# Editing a nanobody against a glutathione S-transferase domain protein

The target, a glutathione S-transferase domain protein from Alphaproteobacteria: MPMTLFYAPRSPFAAKVRVCLAEMAGAKDEVEEVPADPWTDETLRALNPLCKVPTLRLDAAAGGGNLYGSSVIVQYLDARFDGKLVPTEGPTRWDALRREALGDGLAEAVIRRFVEGLDPDNARRDKVIARQEAAITAVLDHLDAEAAWTESALDLGAVAVGTALRYLTGRSPEITWQAERPRLAGWFGRFITRPSVATLGY

The starting nanobody, numbered sequentially along its chain: QVQLQESGGGLVQAGGSLRLSCAASGSTSSFIEYGWYRQAPGKQREFVAISRGGKNFYAGSVKGRFTISRDNAKNTVYLQMNSLEPEDTAVYYCNVENLFWEYWGQGTQVTVSA

A model of the two together, with the target as the first chain:
Amino acid sequence: MPMTLFYAPRSPFAAKVRVCLAEMAGAKDEVEEVPADPWTDETLRALNPLCKVPTLRLDAAAGGGNLYGSSVIVQYLDARFDGKLVPTEGPTRWDALRREALGDGLAEAVIRRFVEGLDPDNARRDKVIARQEAAITAVLDHLDAEAAWTESALDLGAVAVGTALRYLTGRSPEITWQAERPRLAGWFGRFITRPSVATLGY
Amino acid sequence: QVQLQESGGGLVQAGGSLRLSCAASGSTSSFIEYGWYRQAPGKQREFVAISRGGKNFYAGSVKGRFTISRDNAKNTVYLQMNSLEPEDTAVYYCNVENLFWEYWGQGTQVTVSA
Repeated sequence: MPMTLFYAPRSPFAAKVRVCLAEMAGAKDEVEEVPADPWTDETLRALNPLCKVPTLRLDAAAGGGNLYGSSVIVQYLDARFDGKLVPTEGPTRWDALRREALGDGLAEAVIRRFVEGLDPDNARRDKVIARQEAAITAVLDHLDAEAAWTESALDLGAVAVGTALRYLTGRSPEITWQAERPRLAGWFGRFITRPSVATLGY
Repeated sequence: QVQLQESGGGLVQAGGSLRLSCAASGSTSSFIEYGWYRQAPGKQREFVAISRGGKNFYAGSVKGRFTISRDNAKNTVYLQMNSLEPEDTAVYYCNVENLFWEYWGQGTQVTVSA
């Protein structure tokens, strides 16, 4: 039985895992991708007590069970398939993981801003939204200013940034960011043409 | 399970108006965001208008000219397009979202002649 990756189409964290998986030679044949809605499919809770995607159900060869958290799942898959997306030691490892944290944090800020925006206006909600907008702006400026990573081989940190930008652009099209950040925008334009990303749709 | 059907496109002279409709069918009562996007030949799909949380957002190029609205009883989303310009020529797509899923229509052509 292959491993199973449970995902939702609009989850940026599931997208991160799916892009990484598609970049790993031979891995796609070993992992079945199954859509699941974490808000309506309570059977997901039997696999992941947080009832969240992504969730990876392991095969018997791996000892069974489930993995949670997109970073944990990618690191497991990278080690399992020799994916070379997760540096194993030294400064390059921490650079990749730090950038993953910025990418994941960007996606989280976009999600929180979106969810808070569904409620009627009030001062508490507005303060939370403003905090997320400040984080979004600061992360985008930071990533554009430190552009050396855009010239390096793809790693977990870059995928996390790319899938977060994909999520920002699709979820919050009212936030324009590309004209002021040409280095980041240029890299993003190349990122979305990768087969691993293009096959996700949009 | 959600099907979207756009209508109301066509040929119009500059300065004219069109009203696009997008009828949604299927399990649609939980939609939290709906919008309109467009794609001109050789260009990327671009944001036109979205509605979420009782608020509407518009691309700068259409602000003041286009209005998004929804009729919940008919499960239909509208885009009123006034003061049309040749630069508005594109295929217009309806989009709706259920937090974790998005759905797209097949598109309706809008052509604005000088």

All structures and outcomes here are computed predictions, untested by experiment.

## K55L

What is your verdict on K55L: a help, a hindrance, or neither for binding? A hindrance, the prediction says.

In the starting design, our first template, K55 of CDR2 forms a salt bridge with target D121, though it also lies near the like-charged R125. Leucine cannot pair with an acid, and this candidate has no reliable placement on the target. The bridge may be worth more than the repulsion costs. The template stays.

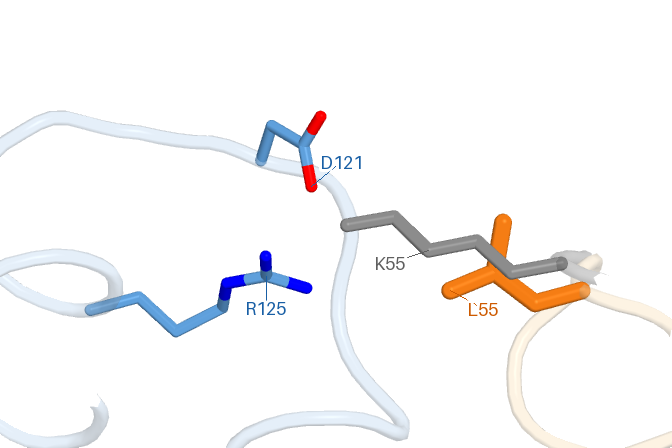
K55L beside target D121 and R125, with the old side chain gray, the new one orange and target residues blue. These views use one predicted model apiece and draw its polar contacts as dashes; some don't hold up in repeat predictions, and the text doesn't count them.

## E33Y/F100G

Will the target be bound less tightly after E33Y/F100G? No, about equally tightly, as modelled.

In CDR1, E33 only grazes target F114 and R171, whereas tyrosine rests against F114. In CDR3, glycine gives up F100's contacts with target A8, P38 and W39 and its backbone hydrogen bond to R10. Binder L99 also loses its hold on F114 and R171. Gains and losses may offset each other, and neither edit is kept.

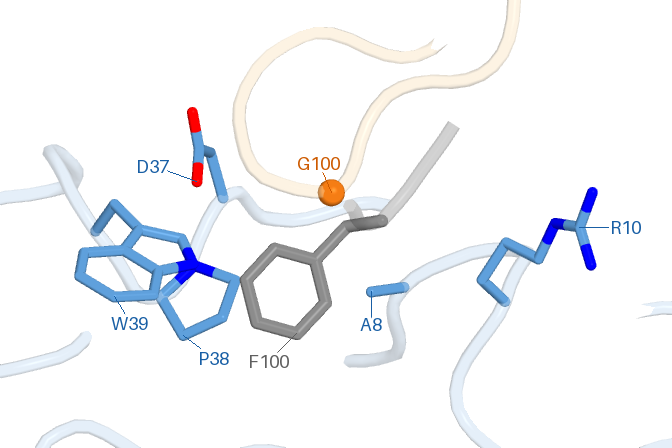
F100G with target A8, R10, D37, P38 and W39.

## L99T

Is binding enhanced by the L99T variant? Yes, it is predicted to be enhanced.

The smaller threonine in CDR3 gives up leucine's contacts with target W39 and F114 but keeps the backbone hydrogen bond to R171. Binder W101 slips away from target A36 and D37, while binder E33 gains a salt bridge with R171. That new charge pair may explain the benefit. This candidate becomes the template.

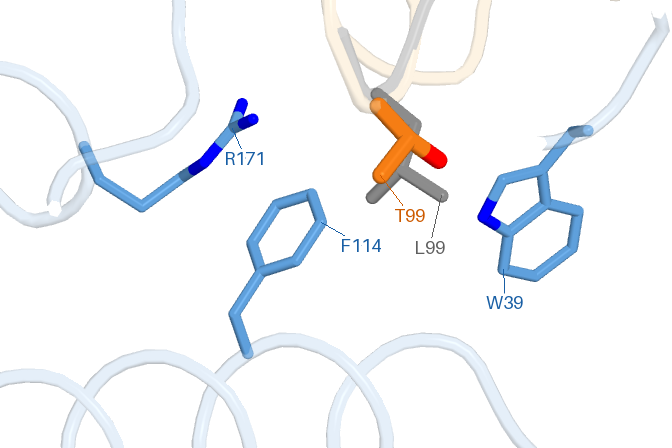
L99T with target W39, F114 and R171.

## F57G/E97I

Does F57G/E97I weaken or strengthen the binder's grip? It weakens the predicted grip severely.

In the template, F57 of CDR2 leans on target E174, and E97 of CDR3 forms salt bridges with target R10 and R171. Glycine removes the ring, isoleucine removes the charge, and the candidate finds no dependable position. Either loss could be responsible, and both edits are dropped.

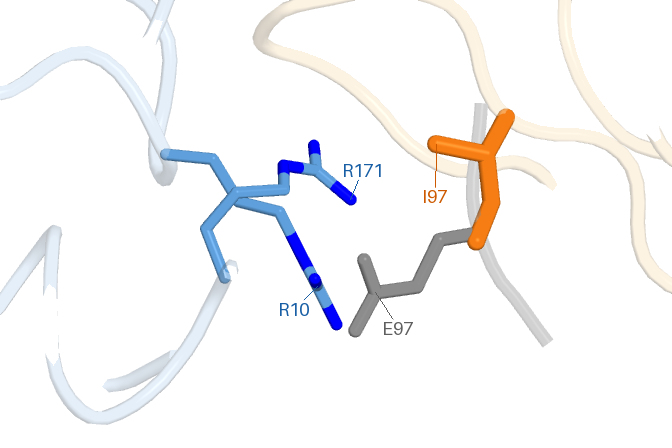
E97I with target R10 and R171.

## G53T/N98D

Does the G53T/N98D variant hold the target more tightly? Seemingly not; its computed grip stays similar.

Threonine in CDR2 turns a glancing touch into real contact with target L118, while aspartate in CDR3 loses N98's faint contact with target R171. Binder F100 trades target W39 for P9, A36 and D37, and the backbone hydrogen bonds from binder 99 and 100 to the target disappear. This looks like an even exchange, so the template stands.

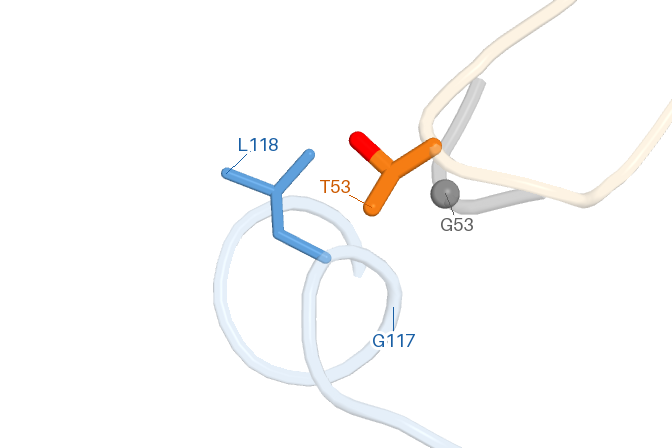
G53T with target G117 and L118.

## E33V/T99A

If you tried E33V/T99A, what would you anticipate for binding? A steep decline is predicted.

Valine in CDR1 touches target F114 but cannot keep E33's salt bridge with R171. Alanine in CDR3 retains the backbone bond to R171 and meets target W39. Losing the bridge is a plausible cost, although the starting design manages without it and T99A may contribute. Neither edit is adopted.

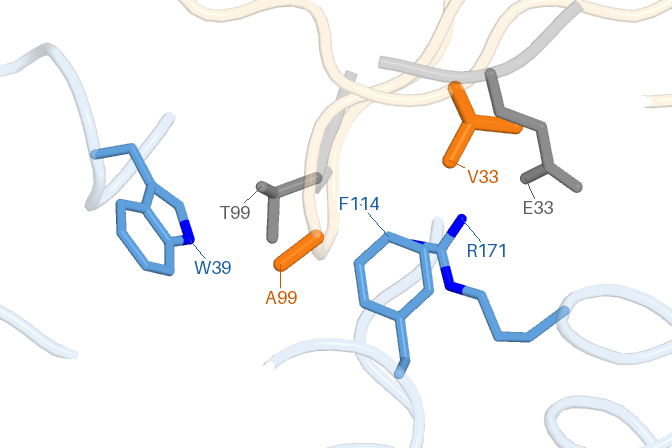
E33V/T99A with target W39, F114 and R171.

## F57K/F100V

Is F57K/F100V a help, a hindrance, or neither? A major hindrance to predicted binding.

Two binder rings go at once: F57 beside target E174, and F100 against target A8, S11, P38 and W39. Lysine could in principle pair with E174, but no trustworthy complex emerges. Since position 100 has already tolerated glycine alongside E33Y, suspicion leans toward F57K, without proof. The template is unchanged.

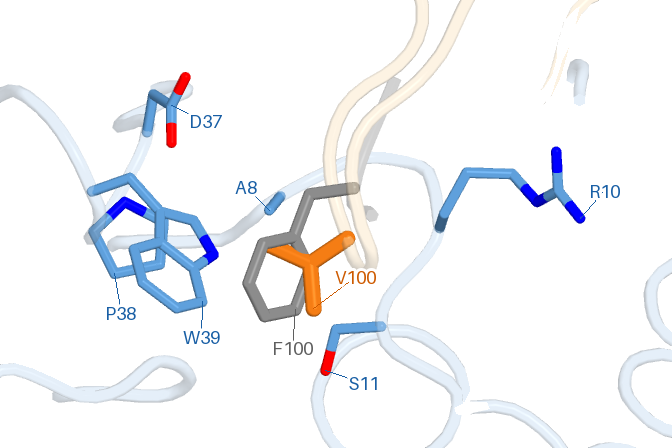
F100V with target A8, R10, S11, D37, P38 and W39.

## F100D/E102D

Will the target be bound less tightly after F100D/E102D? Yes, far less tightly, by the prediction.

Aspartate at 100 puts a charge where the binder's ring meets a largely nonpolar patch of the target. E102, also in CDR3, touches target Y202 and forms a salt bridge with R10; aspartate keeps its charge but shortens its reach. The candidate's placement is too uncertain to show which matters, and it is set aside.

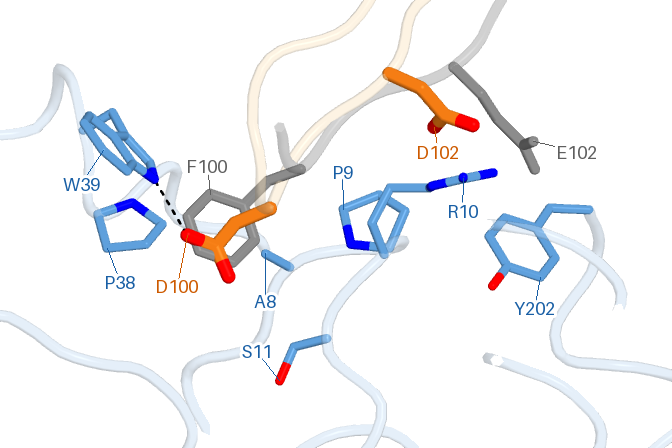
F100D/E102D with target A8, P9, R10, S11, P38, W39 and Y202.

## R52E/F57H

Does the R52E/F57H variant enhance binding? No, modelled binding is greatly diminished.

R52 of CDR2 lies against target F114 and L118, hydrogen-bonds to the backbone of R171 and forms a salt bridge with E174. Glutamate might suit the nearby target R113, but would probably repel E174, just as histidine alters binder F57's contact with that same acid. No convincing arrangement is found, and the template remains.

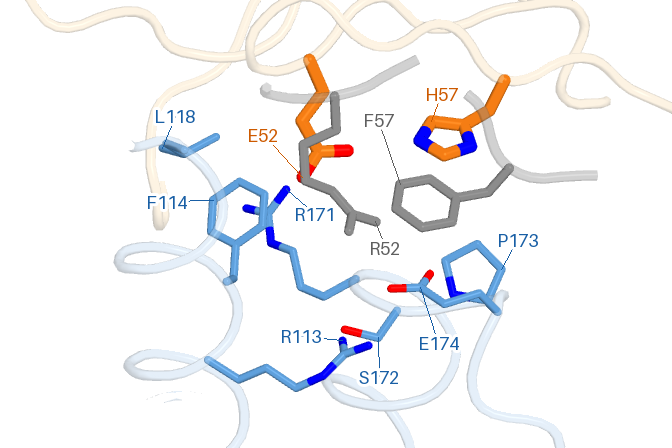
R52E/F57H with target R113, F114, L118, R171, S172, P173 and E174.

## T99I

Would you say T99I weakens or strengthens the grip? Neither; the expected grip is essentially unchanged.

Isoleucine keeps the CDR3 backbone bond to target R171 and restores the contacts with W39 and F114 that leucine made. The extra nonpolar contact brings no clear benefit here, so the template keeps threonine.

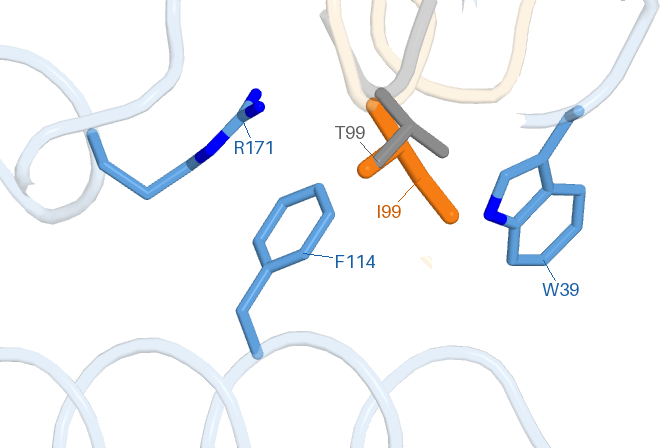
T99I with target W39, F114 and R171.

## R52D/E97Q

Does the R52D/E97Q variant hold on more tightly? Seemingly not; its predicted grip loosens drastically.

Aspartate reverses the binder's charge facing target E174, and glutamine neutralizes the acid that pairs with target R10 and R171. The candidate settles nowhere with certainty. Disrupted charge pairing is a likely cause, though the two edits cannot be separated. Both are discarded.

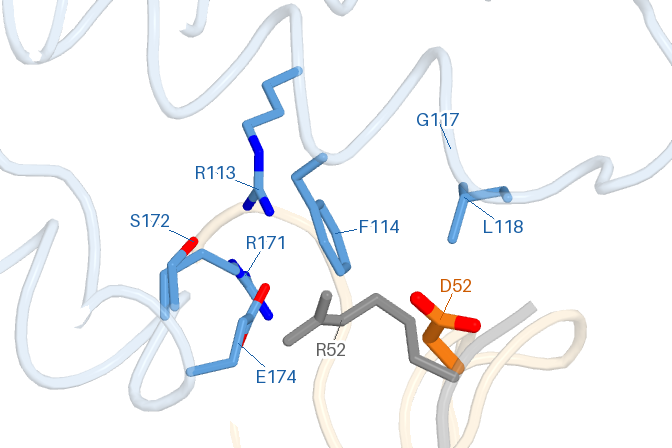
R52D with target R113, F114, G117, L118, R171, S172 and E174.

## I32V/G54R

What would you anticipate for binding from I32V/G54R? An improvement, according to the prediction.

Valine in CDR1 preserves isoleucine's contacts with target F114 and L118. In CDR2, arginine reaches target P120, where glycine had no lasting contact, and binder K55 no longer sits close to target R125. Added contact and reduced repulsion may both help, though neither edit is tested alone. The pair enters the template.

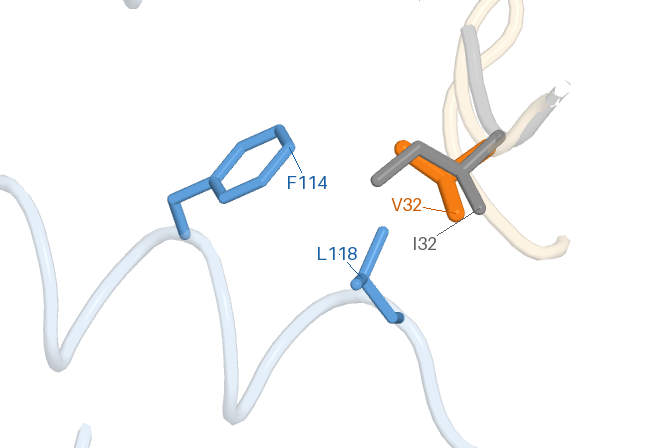
I32V with target F114 and L118.

## N98L/F100V

What is your verdict on N98L/F100V: help, hindrance, or neither? Neither, really, for computed binding.

In CDR3, leucine loses N98's light touch on target R171. Valine keeps target A8 and P38 and adds D37, but gives up W39 and the backbone bond to R10. Binder T99 gains a hydrogen bond to D37, while binder V32 leaves target F114. Position 100 evidently can do without a ring in this setting. The template stays.

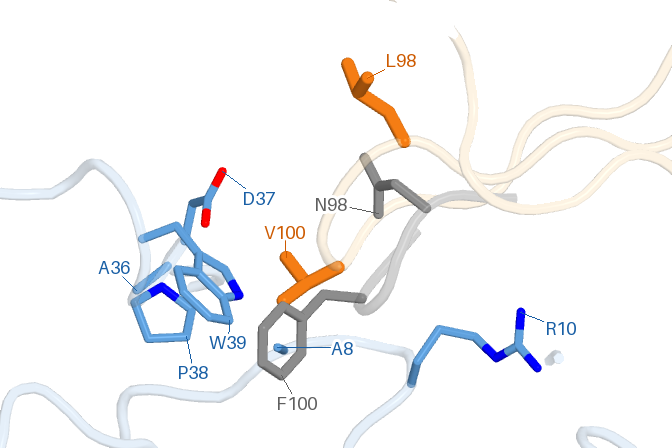
N98L/F100V with target A8, R10, A36, D37, P38 and W39.

## F31L/W101N

Will the target be bound less tightly after F31L/W101N? No, the prediction has it bound about as tightly.

Neither residue at CDR1 position 31 engages the target steadily. In CDR3, W101 covers target A8, P9, A36 and D37, whereas asparagine merely brushes P9 and R10. The salt bridge from binder E33 to target R171 also goes, as does binder E102's contact with target Y202. These contacts appear dispensable here, but the edits are not retained.

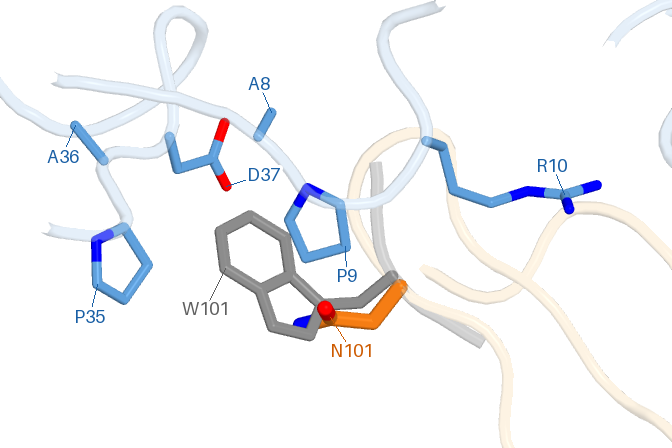
W101N with target A8, P9, R10, P35, A36 and D37.

## S29L/T99I

Is binding enhanced by the S29L/T99I variant? Yes, greatly enhanced, as modelled.

Position 29 in CDR1 makes no stable target contact before or after, yet the binder shifts. I99 now nestles against the target's nonpolar helix residues I111, F114 and V115, keeping its backbone bond to R171. Binder F31 gains target L118, D119 and P120, while V32 leaves F114 and L118, and E33 loses its bridge to R171.

T99I alone was neutral in an earlier template, so the gain seems to depend on its company: S29L, I32V/G54R, or both. The contacts do not reveal what L29 does. This candidate becomes the template.

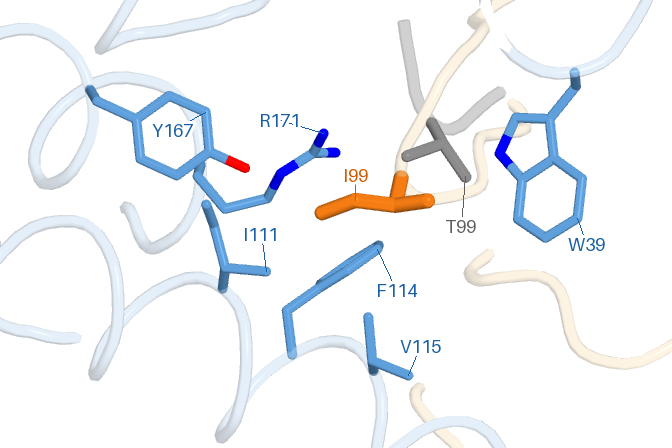
T99I with target W39, I111, F114, V115, Y167 and R171.

## G53S/E102D

Does G53S/E102D weaken or strengthen the grip? It weakens it sharply in the prediction.

In the template, G53 of CDR2 makes a backbone hydrogen bond with target G117; serine instead touches L118 and bonds to its backbone. The shorter D102 in CDR3 still meets target R10 but loses the salt bridge. The binder moves, with V32 returning to target F114 and L118 and F31 leaving L118, D119 and P120. Either edit might upset the template's fit, and neither is kept.

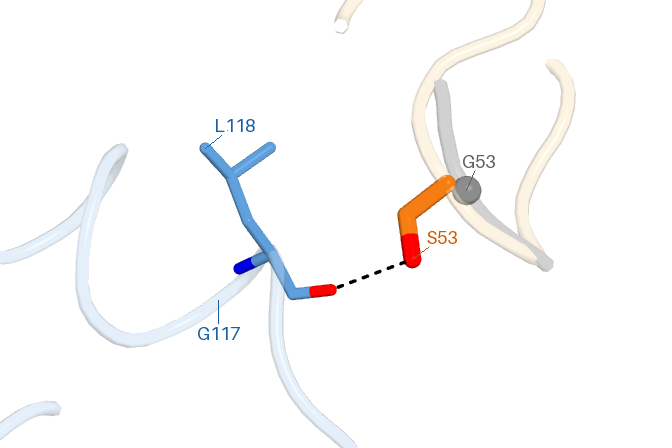
G53S with target G117 and L118, the old binder overlaid on the new pose.

## F31I/F100V

Does the F31I/F100V variant hold the target more tightly? Seemingly not; its computed grip loosens.

Isoleucine in CDR1 loses all of F31's contacts with target L118, D119 and P120. Valine in CDR3 keeps target W39 and adds A8, D37, P38 and a backbone bond to R10, but binder G53's bond to target G117 disappears. The F31 ring may matter now that it reaches the target, although F100V could share the blame. The template holds.

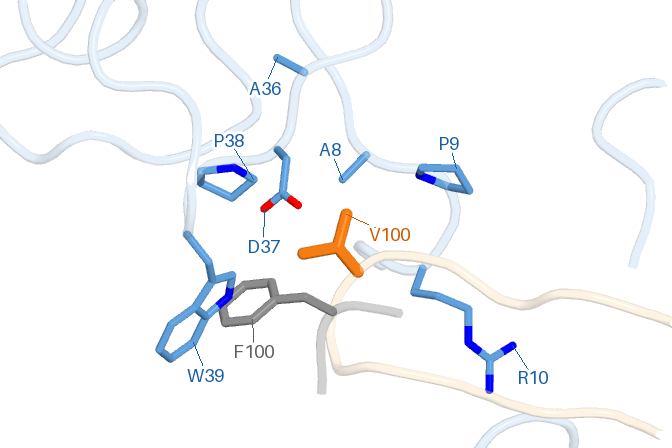
F100V with target A8, P9, R10, A36, D37, P38 and W39.

## R54Y

If you tried R54Y, what would you anticipate for binding? A predicted decline.

In the template, R54 of CDR2 lies along target P120 and A123 and forms a salt bridge with D126. Tyrosine instead meets target G117 and I129, and its backbone bonds to G117 while binder G53's no longer does. Binder I50 also loses target P173. This single edit suggests that a long, positive side chain suits the site better than a neutral ring. Arginine stays.

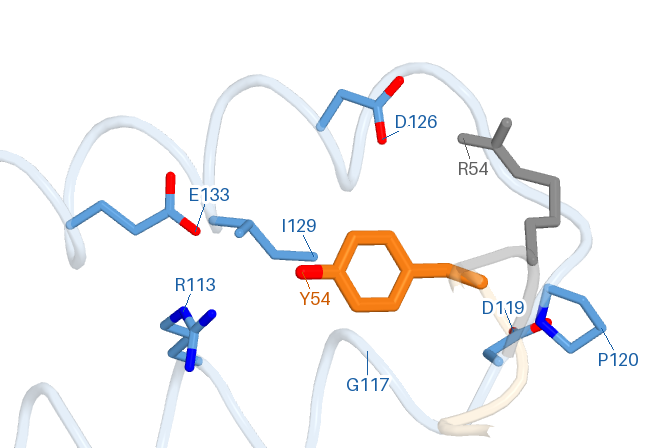
R54Y with target R113, G117, D119, P120, D126, I129 and E133.

## What the predictions favor

The best design is the S29L/T99I candidate, which carries S29L/I32V/G54R/L99I relative to the start. It is predicted to bind far better, with a confidently modelled interface.

Its sequence: QVQLQESGGGLVQAGGSLRLSCAASGSTLSFVEYGWYRQAPGKQREFVAISRGRKNFYAGSVKGRFTISRDNAKNTVYLQMNSLEPEDTAVYYCNVENIFWEYWGQGTQVTVSA

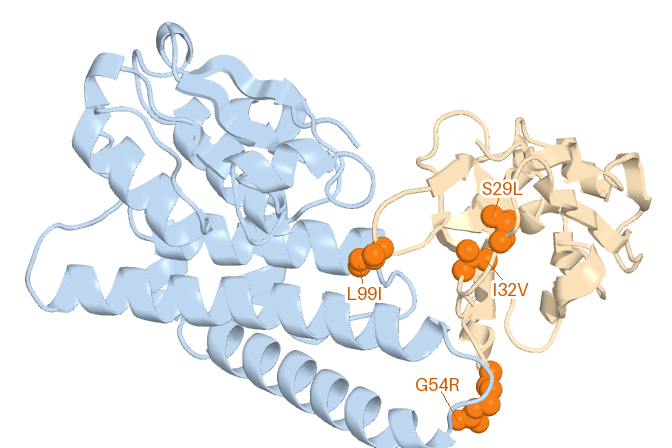
The final complex, with the target pale blue, the binder pale orange and side chains that differ from the start as orange spheres.

The predictions favor nonpolar contacts supported by matched charges. Binder I99 fits against target I111, F114 and V115, though it pays off only alongside other edits. The F31 ring covers target L118 through P120, and G53 bonds to the backbone of G117. Binder F47, I50 and F57 cover the target's P173 and E174.

The target's arginines favor acidic partners: binder E97 pairs with R10 and R171, and E102 with R10. Its acids favor basic ones: binder R52 pairs with E174, and R54 with D126. Binder positions 100 and 101 are more forgiving, accepting smaller, uncharged residues in some combinations.

Single edits argue against leucine at binder position 55 and tyrosine at 54. Paired edits also caution against an acid at 52 or 100, neutralizing E97, shortening E102 or replacing F57, although the predicted losses cannot be assigned to any one of them.